A tryptophan on a loop of the mRNA interferase YoeB, from Lactobacillaceae, is the landmark of the site addressed here by a nanobody. Nothing has been tested at the bench: the structures and all changes in binding are computed predictions.

Target: MFNVKERRILKKHIKNLKSASLYKTYRKIHNKLETDPLIRTHHFELLAKRGVKPPVYSKRISQDNRIVYSVDLKSKEVIIFSAWWHYSSGNQSLIHNKI

Starting nanobody: QVQLQESGGGLVQAGGSLRLSCAASGRTFSKLSMGWFRQAPGKEREFVTAILPIPEFTNYADSVKGRFTISRDNAKNTAYLQMNSLKPEDTAVYYCAGQNFKLIEKESEVKYWGQGTQVTVSS

Residues are numbered sequentially along each chain, not by an antibody scheme. At the start, the nanobody's Lys31 (CDR1), Pro53 and Ile54 (CDR2), and Phe101 (CDR3) gather around that tryptophan, the target's Trp85. Pro55 and Phe57 lie against the target's Phe81, and Lys102 and Leu103 meet the strand carrying its Leu47. All mutations are in the nanobody.

## Design 1

Ser30Asn, Pro53Leu and Ile54Val together are predicted to bind worse than the start. Pro53 and Ile54 rest on the target's Trp85, which Ser30 grazes. Freeing the proline backbone or shortening the isoleucine could loosen that cluster, but the variant has no reliable placement to inspect.

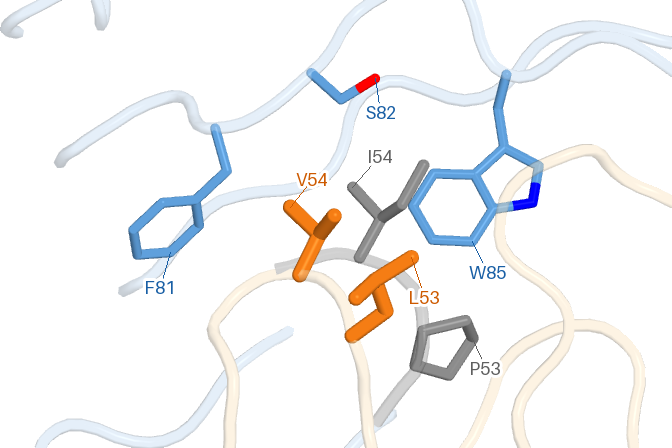
Ile54Val and Pro53Leu near the target's Phe81, Ser82 and Trp85, with old side chains gray, new ones orange and target residues blue. Only one of the repeated predictions is pictured each time, with dashes for its possible hydrogen bonds; only those that persist from model to model count as bonds in the text.

## Design 2

With Ser30Asp, Pro55Ala and Leu103Phe, the nanobody comes out behind in the prediction. Originally Pro55 contacts the target's Phe81, while Leu103 leans on its Ala48 and makes a backbone hydrogen bond with Leu47. The new binding geometry is uncertain, and no single mutation can be blamed.

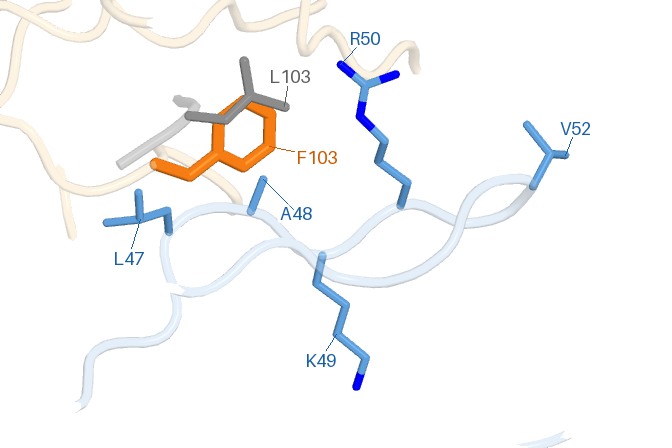
Leu103Phe beside the target's Leu47, Ala48 and Val52.

## Design 3

Phe101Gly alone is predicted to bind worse. The CDR3 ring lies against the target's Arg66 and Trp85, both good partners for an aromatic face. Glycine removes that surface and makes the loop more flexible, which may explain why no clear binding mode remains.

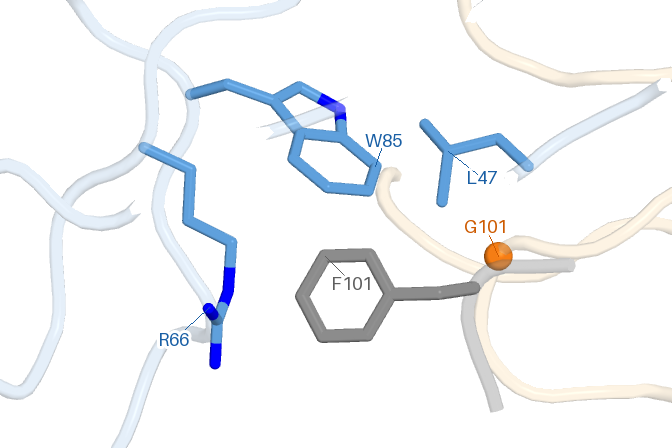
Phe101Gly with the target's Leu47, Arg66 and Trp85.

## Design 4

Thr28Arg, Leu103Pro and Glu105Ile come out behind in the prediction. In the start, Thr28 has no lasting contact and Glu105 only brushes the target's Lys49. Leu103, with its backbone bond to the target's Leu47, is the likeliest suspect, although the variant cannot be placed with confidence.

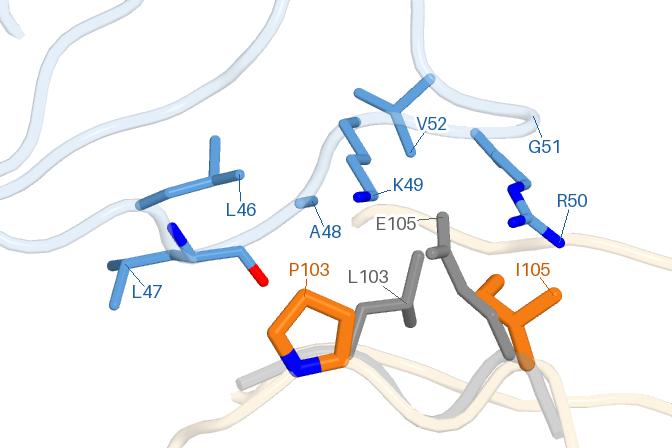
Leu103Pro and Glu105Ile, overlaid on the earlier pose, along the target's Leu46 to Val52.

## Design 5

The pair Ser30Asp and Ile54Pro is predicted to bind worse, with an unresolved interface. Both original residues border the target's Trp85, Ile54 more closely. A second consecutive proline could distort CDR2, but the aspartate might also contribute.

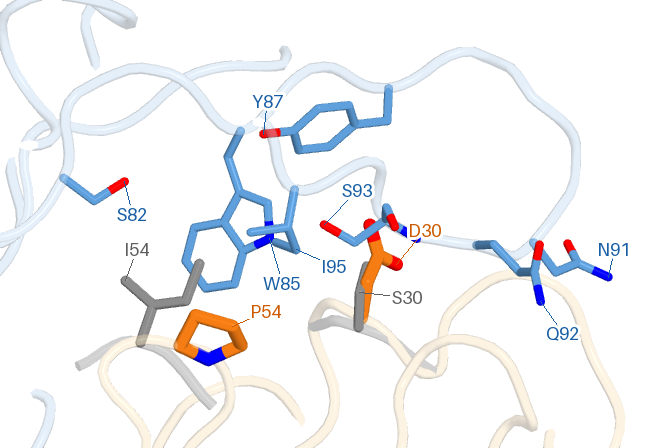
Ile54Pro and Ser30Asp, overlaid on the earlier pose, near the target's Ser82, Trp85 and Tyr87.

## Design 6

Leu103Gly puts the nanobody behind in the prediction and leaves its position in doubt. Glycine could in principle still hydrogen-bond to the target's Leu47, so the leucine side chain probably matters too, covering the target's Ala48 or steadying the backbone.

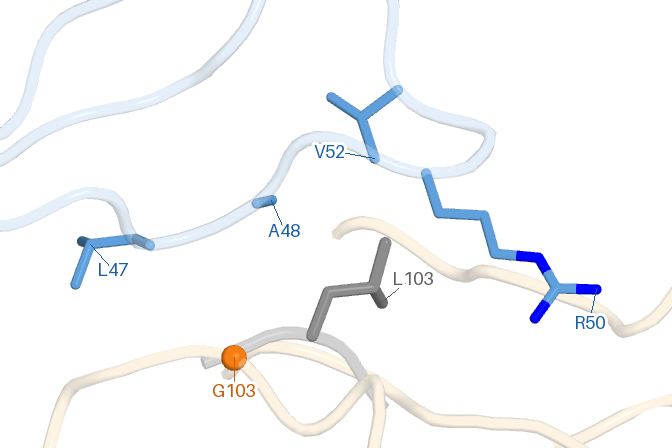
Leu103Gly next to the target's Leu47 and Ala48.

## Design 7

Combining Leu52Val, Phe57Asn and Leu103Tyr gives a design predicted to bind far worse. Leu52 skims the target's Leu47, Ala48 and Val56, Phe57 covers its Val56 and Phe81, and Leu103 adjoins Ala48. Several nonpolar contacts are altered at once, and no trustworthy complex shows which matters.

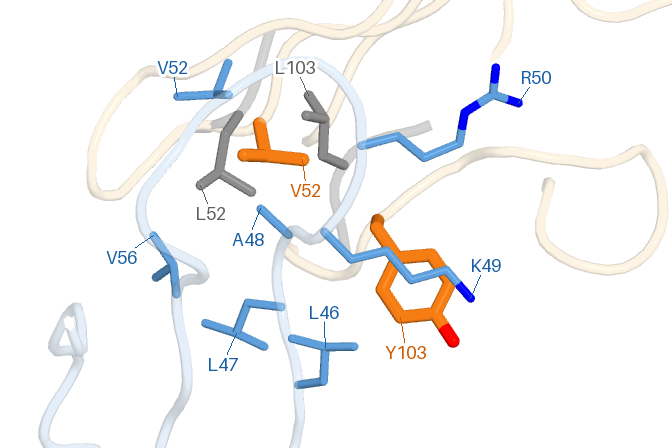
Leu103Tyr and Leu52Val around the target's Leu47, Ala48 and Val56.

## Design 8

Ile54Leu with Lys102Phe is predicted to bind worse. The first changes the branching of a side chain on the target's Trp85. The second puts a rigid ring where a flexible, charged chain lies along the target's Leu47. Either might fit poorly, but the new contacts are too uncertain to tell.

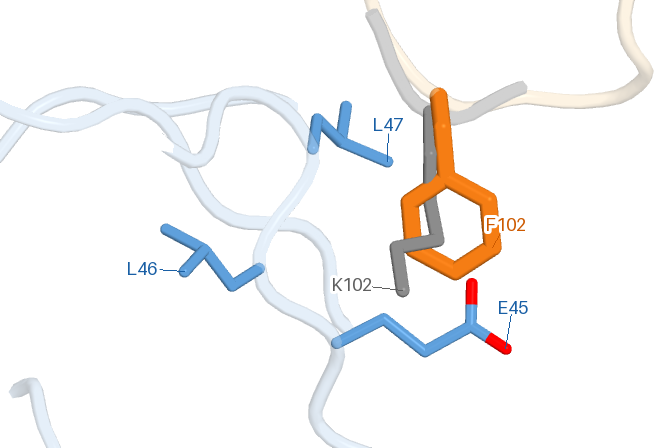
Lys102Phe by the target's Glu45, Leu46 and Leu47.

## Design 9

Phe57Ile, Lys102Arg and Leu103Ile come out about level in the prediction, so the start is kept. The nanobody shifts, and position 57 trades the target's Val56 and Phe81 for Val52. Arg102 stays on the target's Leu47 and adds a salt bridge to Glu45, while Ile103 preserves the leucine's contacts. In this combination, a new charge pair brings no net gain.

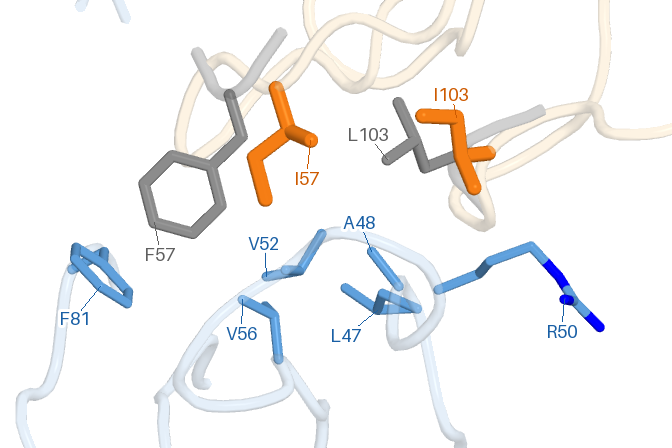
Phe57Ile and Leu103Ile among the target's Leu47, Ala48, Val52, Val56 and Phe81.

## Design 10

For Leu52Ile, Thr58Arg and Glu105Asp, the prediction is worse binding, with no settled pose. Leu52 and Glu105 touch the target only lightly and Thr58 has no steady partner, so the old contacts do not explain the loss.

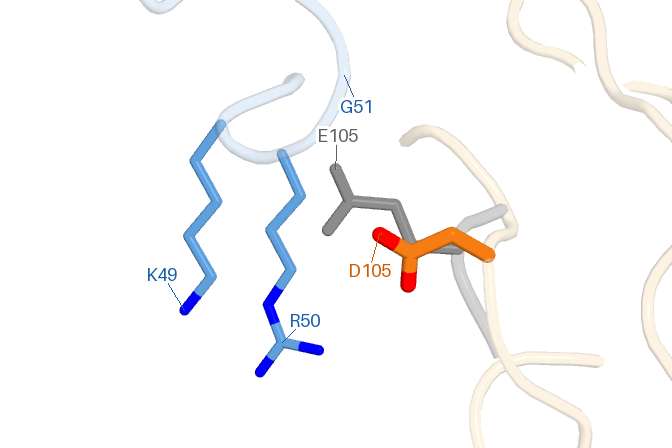
Glu105Asp, overlaid on the earlier pose, near the target's Lys49, Arg50 and Gly51.

## Design 11

On its own, Leu103Pro comes out behind in the prediction, with no dependable placement. Proline lacks an amide hydrogen and restricts the backbone, so it plausibly disrupts pairing with the target's Leu47 while giving up the leucine's reach toward Ala48.

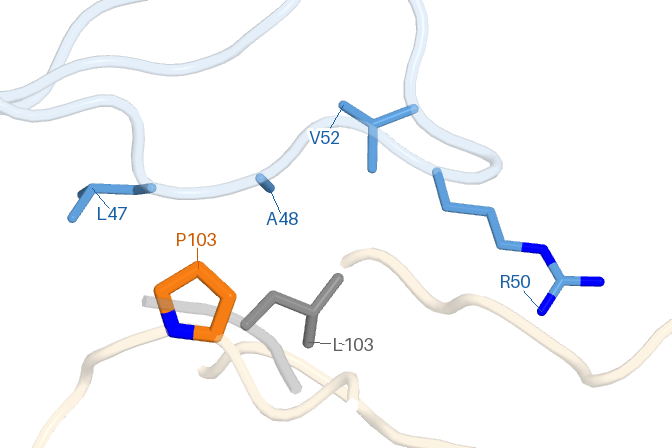
Leu103Pro facing the target's Leu47 and Ala48.

## Design 12

Lys31Ile and Phe57Gly are predicted to bind far better, and this becomes the best design so far. Ile31 keeps the contact with the target's Trp85, now with a wholly nonpolar side chain. Gly57 gives up the target's Val56 and Phe81 and just brushes Gly51 and Val52.

The nanobody settles differently, gaining a backbone hydrogen bond from Thr58 to the target's Gly51 and a bond from Thr28 to the backbone of its His86. Removing the ring may let CDR2 approach more closely, though the credit cannot be divided between the mutations.

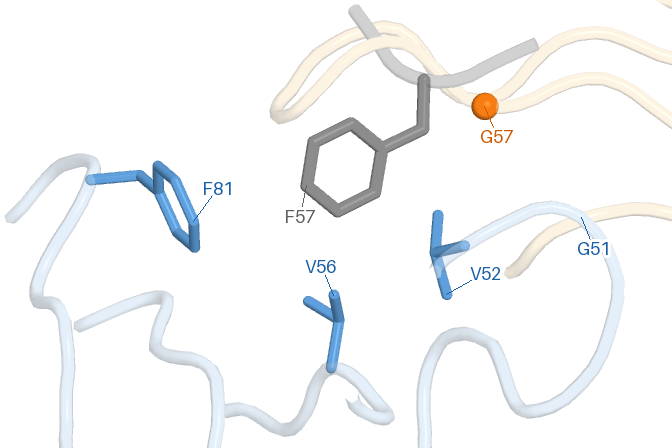
Phe57Gly with the target's Gly51, Val52, Val56 and Phe81.

## Design 13

Pro55Lys falls far behind design 12 in the prediction. The proline sits against the target's Val56 and Phe81, whereas lysine finds no stable partner. The pose moves and Thr58 loses its backbone bond. Leu52 gains contact with the target's Leu47, Pro53 with Trp85, and Glu56 forms a salt bridge with Arg7, but these apparently cannot replace a compact ring on a hydrophobic patch.

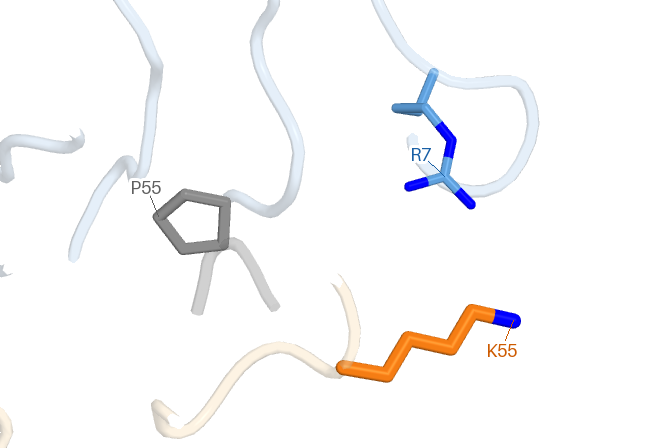
Pro55Lys and the target's Arg7, with the old binder overlaid on the new pose.

## Design 14

Phe101Tyr is predicted to bind better and takes over as the best design so far. In the current pose, phenylalanine contacts the target's Leu47 and Arg66. Tyrosine keeps both and also reaches Val68, although Thr28 loses its bond to the target's His86. Together with Phe101Gly, this suggests that the spot rewards a large aromatic side chain.

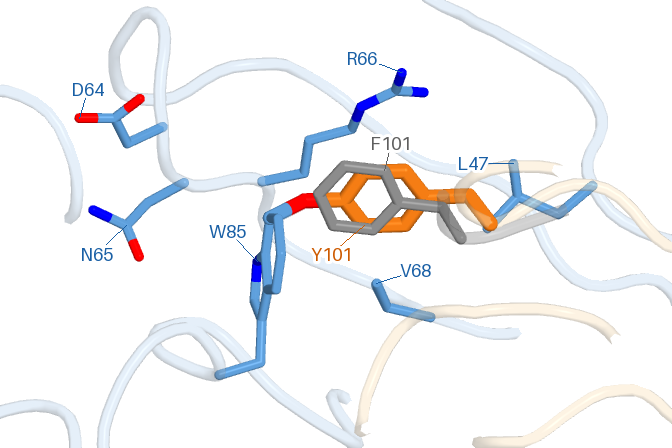
Phe101Tyr amid the target's Leu47, Arg66, Val68 and Trp85.

## Design 15

Glu56Gly plus Lys106Asp is predicted to bind far worse than design 14, and the pose becomes unreliable. Neither original residue holds a steady target contact. Altered loop shape or charge could be responsible, but the contacts offer no explanation.

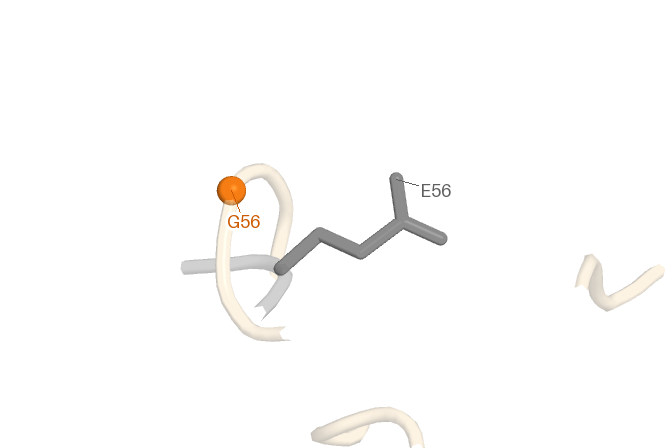
Glu56Gly, with no target residue close enough to draw.

## Design 16

Thr28Ser, Pro53Ala and Glu105Thr leave the nanobody far behind in the prediction, without a convincing binding mode. In design 14, Thr28 and Pro53 have no regular partners, and Glu105 only grazes the target's Arg50. Losing an acid near that arginine is a possible, unconfirmed cause.

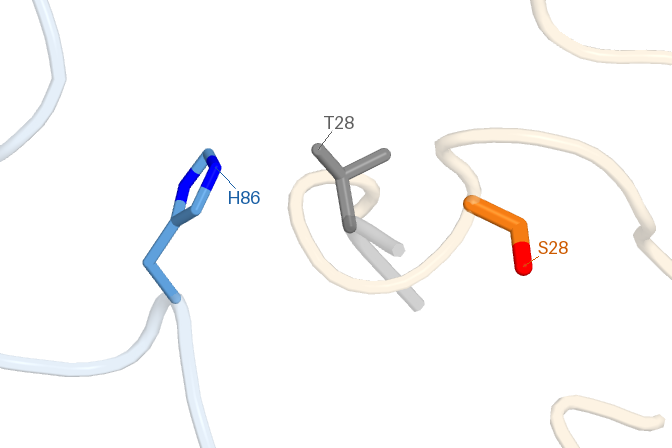
Thr28Ser, overlaid on the earlier pose, near the target's His86.

## Design 17

Gly26Ala, Thr28Ser and Pro53Ala come out ahead of design 14 in the prediction and are carried forward. Ser28 now meets the target's Trp85, while positions 26 and 53 remain without steady contacts. Since design 16 shares Thr28Ser and Pro53Ala, the contrast points to harm from Glu105Thr, help from Gly26Ala, or both.

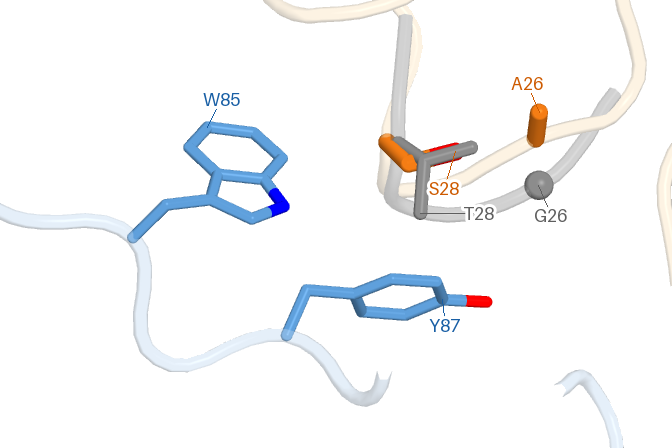
Thr28Ser and Gly26Ala near the target's Trp85 and Tyr87, with the old binder overlaid on the new pose.

## Design 18

Pro55Gly with Glu56Gly is predicted to bind worse than design 17. Position 55 loses the target's Val56 and retains only a glancing contact with Phe81, and position 56 no longer brushes Val52. Leu52 picks up the target's Val56, but a run of glycines probably leaves CDR2 too flexible and the patch poorly covered.

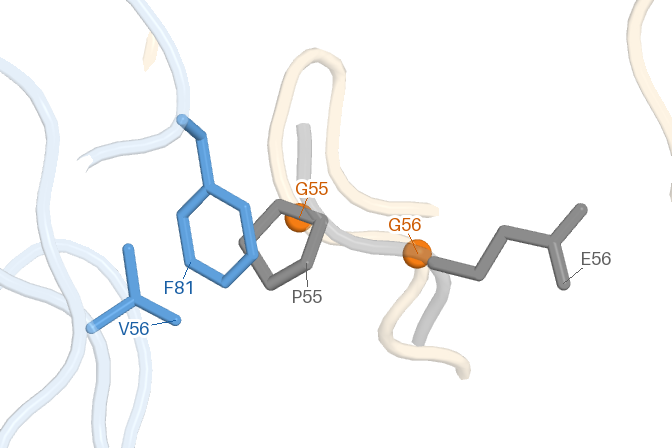
Pro55Gly and Glu56Gly beside the target's Val56 and Phe81.

## The resulting nanobody

Design 17 is the best overall, with a confidently modelled interface, and is predicted to bind far better than the start. It carries Gly26Ala, Thr28Ser, Lys31Ile, Pro53Ala, Phe57Gly and Phe101Tyr.

Final sequence: QVQLQESGGGLVQAGGSLRLSCAASARSFSILSMGWFRQAPGKEREFVTAILAIPEGTNYADSVKGRFTISRDNAKNTAYLQMNSLKPEDTAVYYCAGQNYKLIEKESEVKYWGQGTQVTVSS

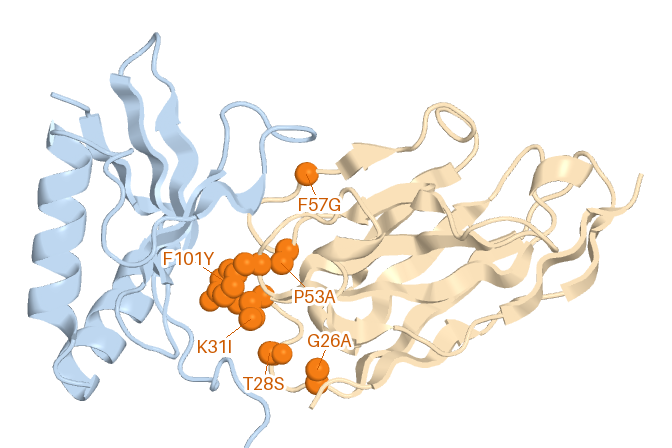
The whole final complex, with the target pale blue, the binder pale orange and side chains that differ from the start as orange spheres.

## What the target wants

The predictions favor nonpolar cover anchored by backbone hydrogen bonds. In CDR3, they favor an aromatic residue at 101, with tyrosine preferred, against the target's Leu47, Arg66 and Val68. Position 102 suits a long basic side chain along the target's Leu47. Position 103 suits a branched aliphatic one that covers the target's Ala48 while its backbone pairs with Leu47.

In CDR2, Pro55 fits the target's Val56 and Phe81, Ile54 its Val68, Phe81 and Ser82, and Leu52 its Ala48. Thr58 pairs with the backbone of the target's Gly51, a bond that appears when Gly57 and Ile31 arrive together. In CDR1, Ile31 and Ser28 flank the target's Trp85, and Arg27 lies against its Tyr87.

The predictions argue against glycine at 101, glycine or proline at 103, and replacing Pro55. More tentatively, they disfavor aromatics at 103 and changes to Ile54, Glu56 or Glu105, all tried only in combinations. An added salt bridge is not by itself a sign of better predicted binding.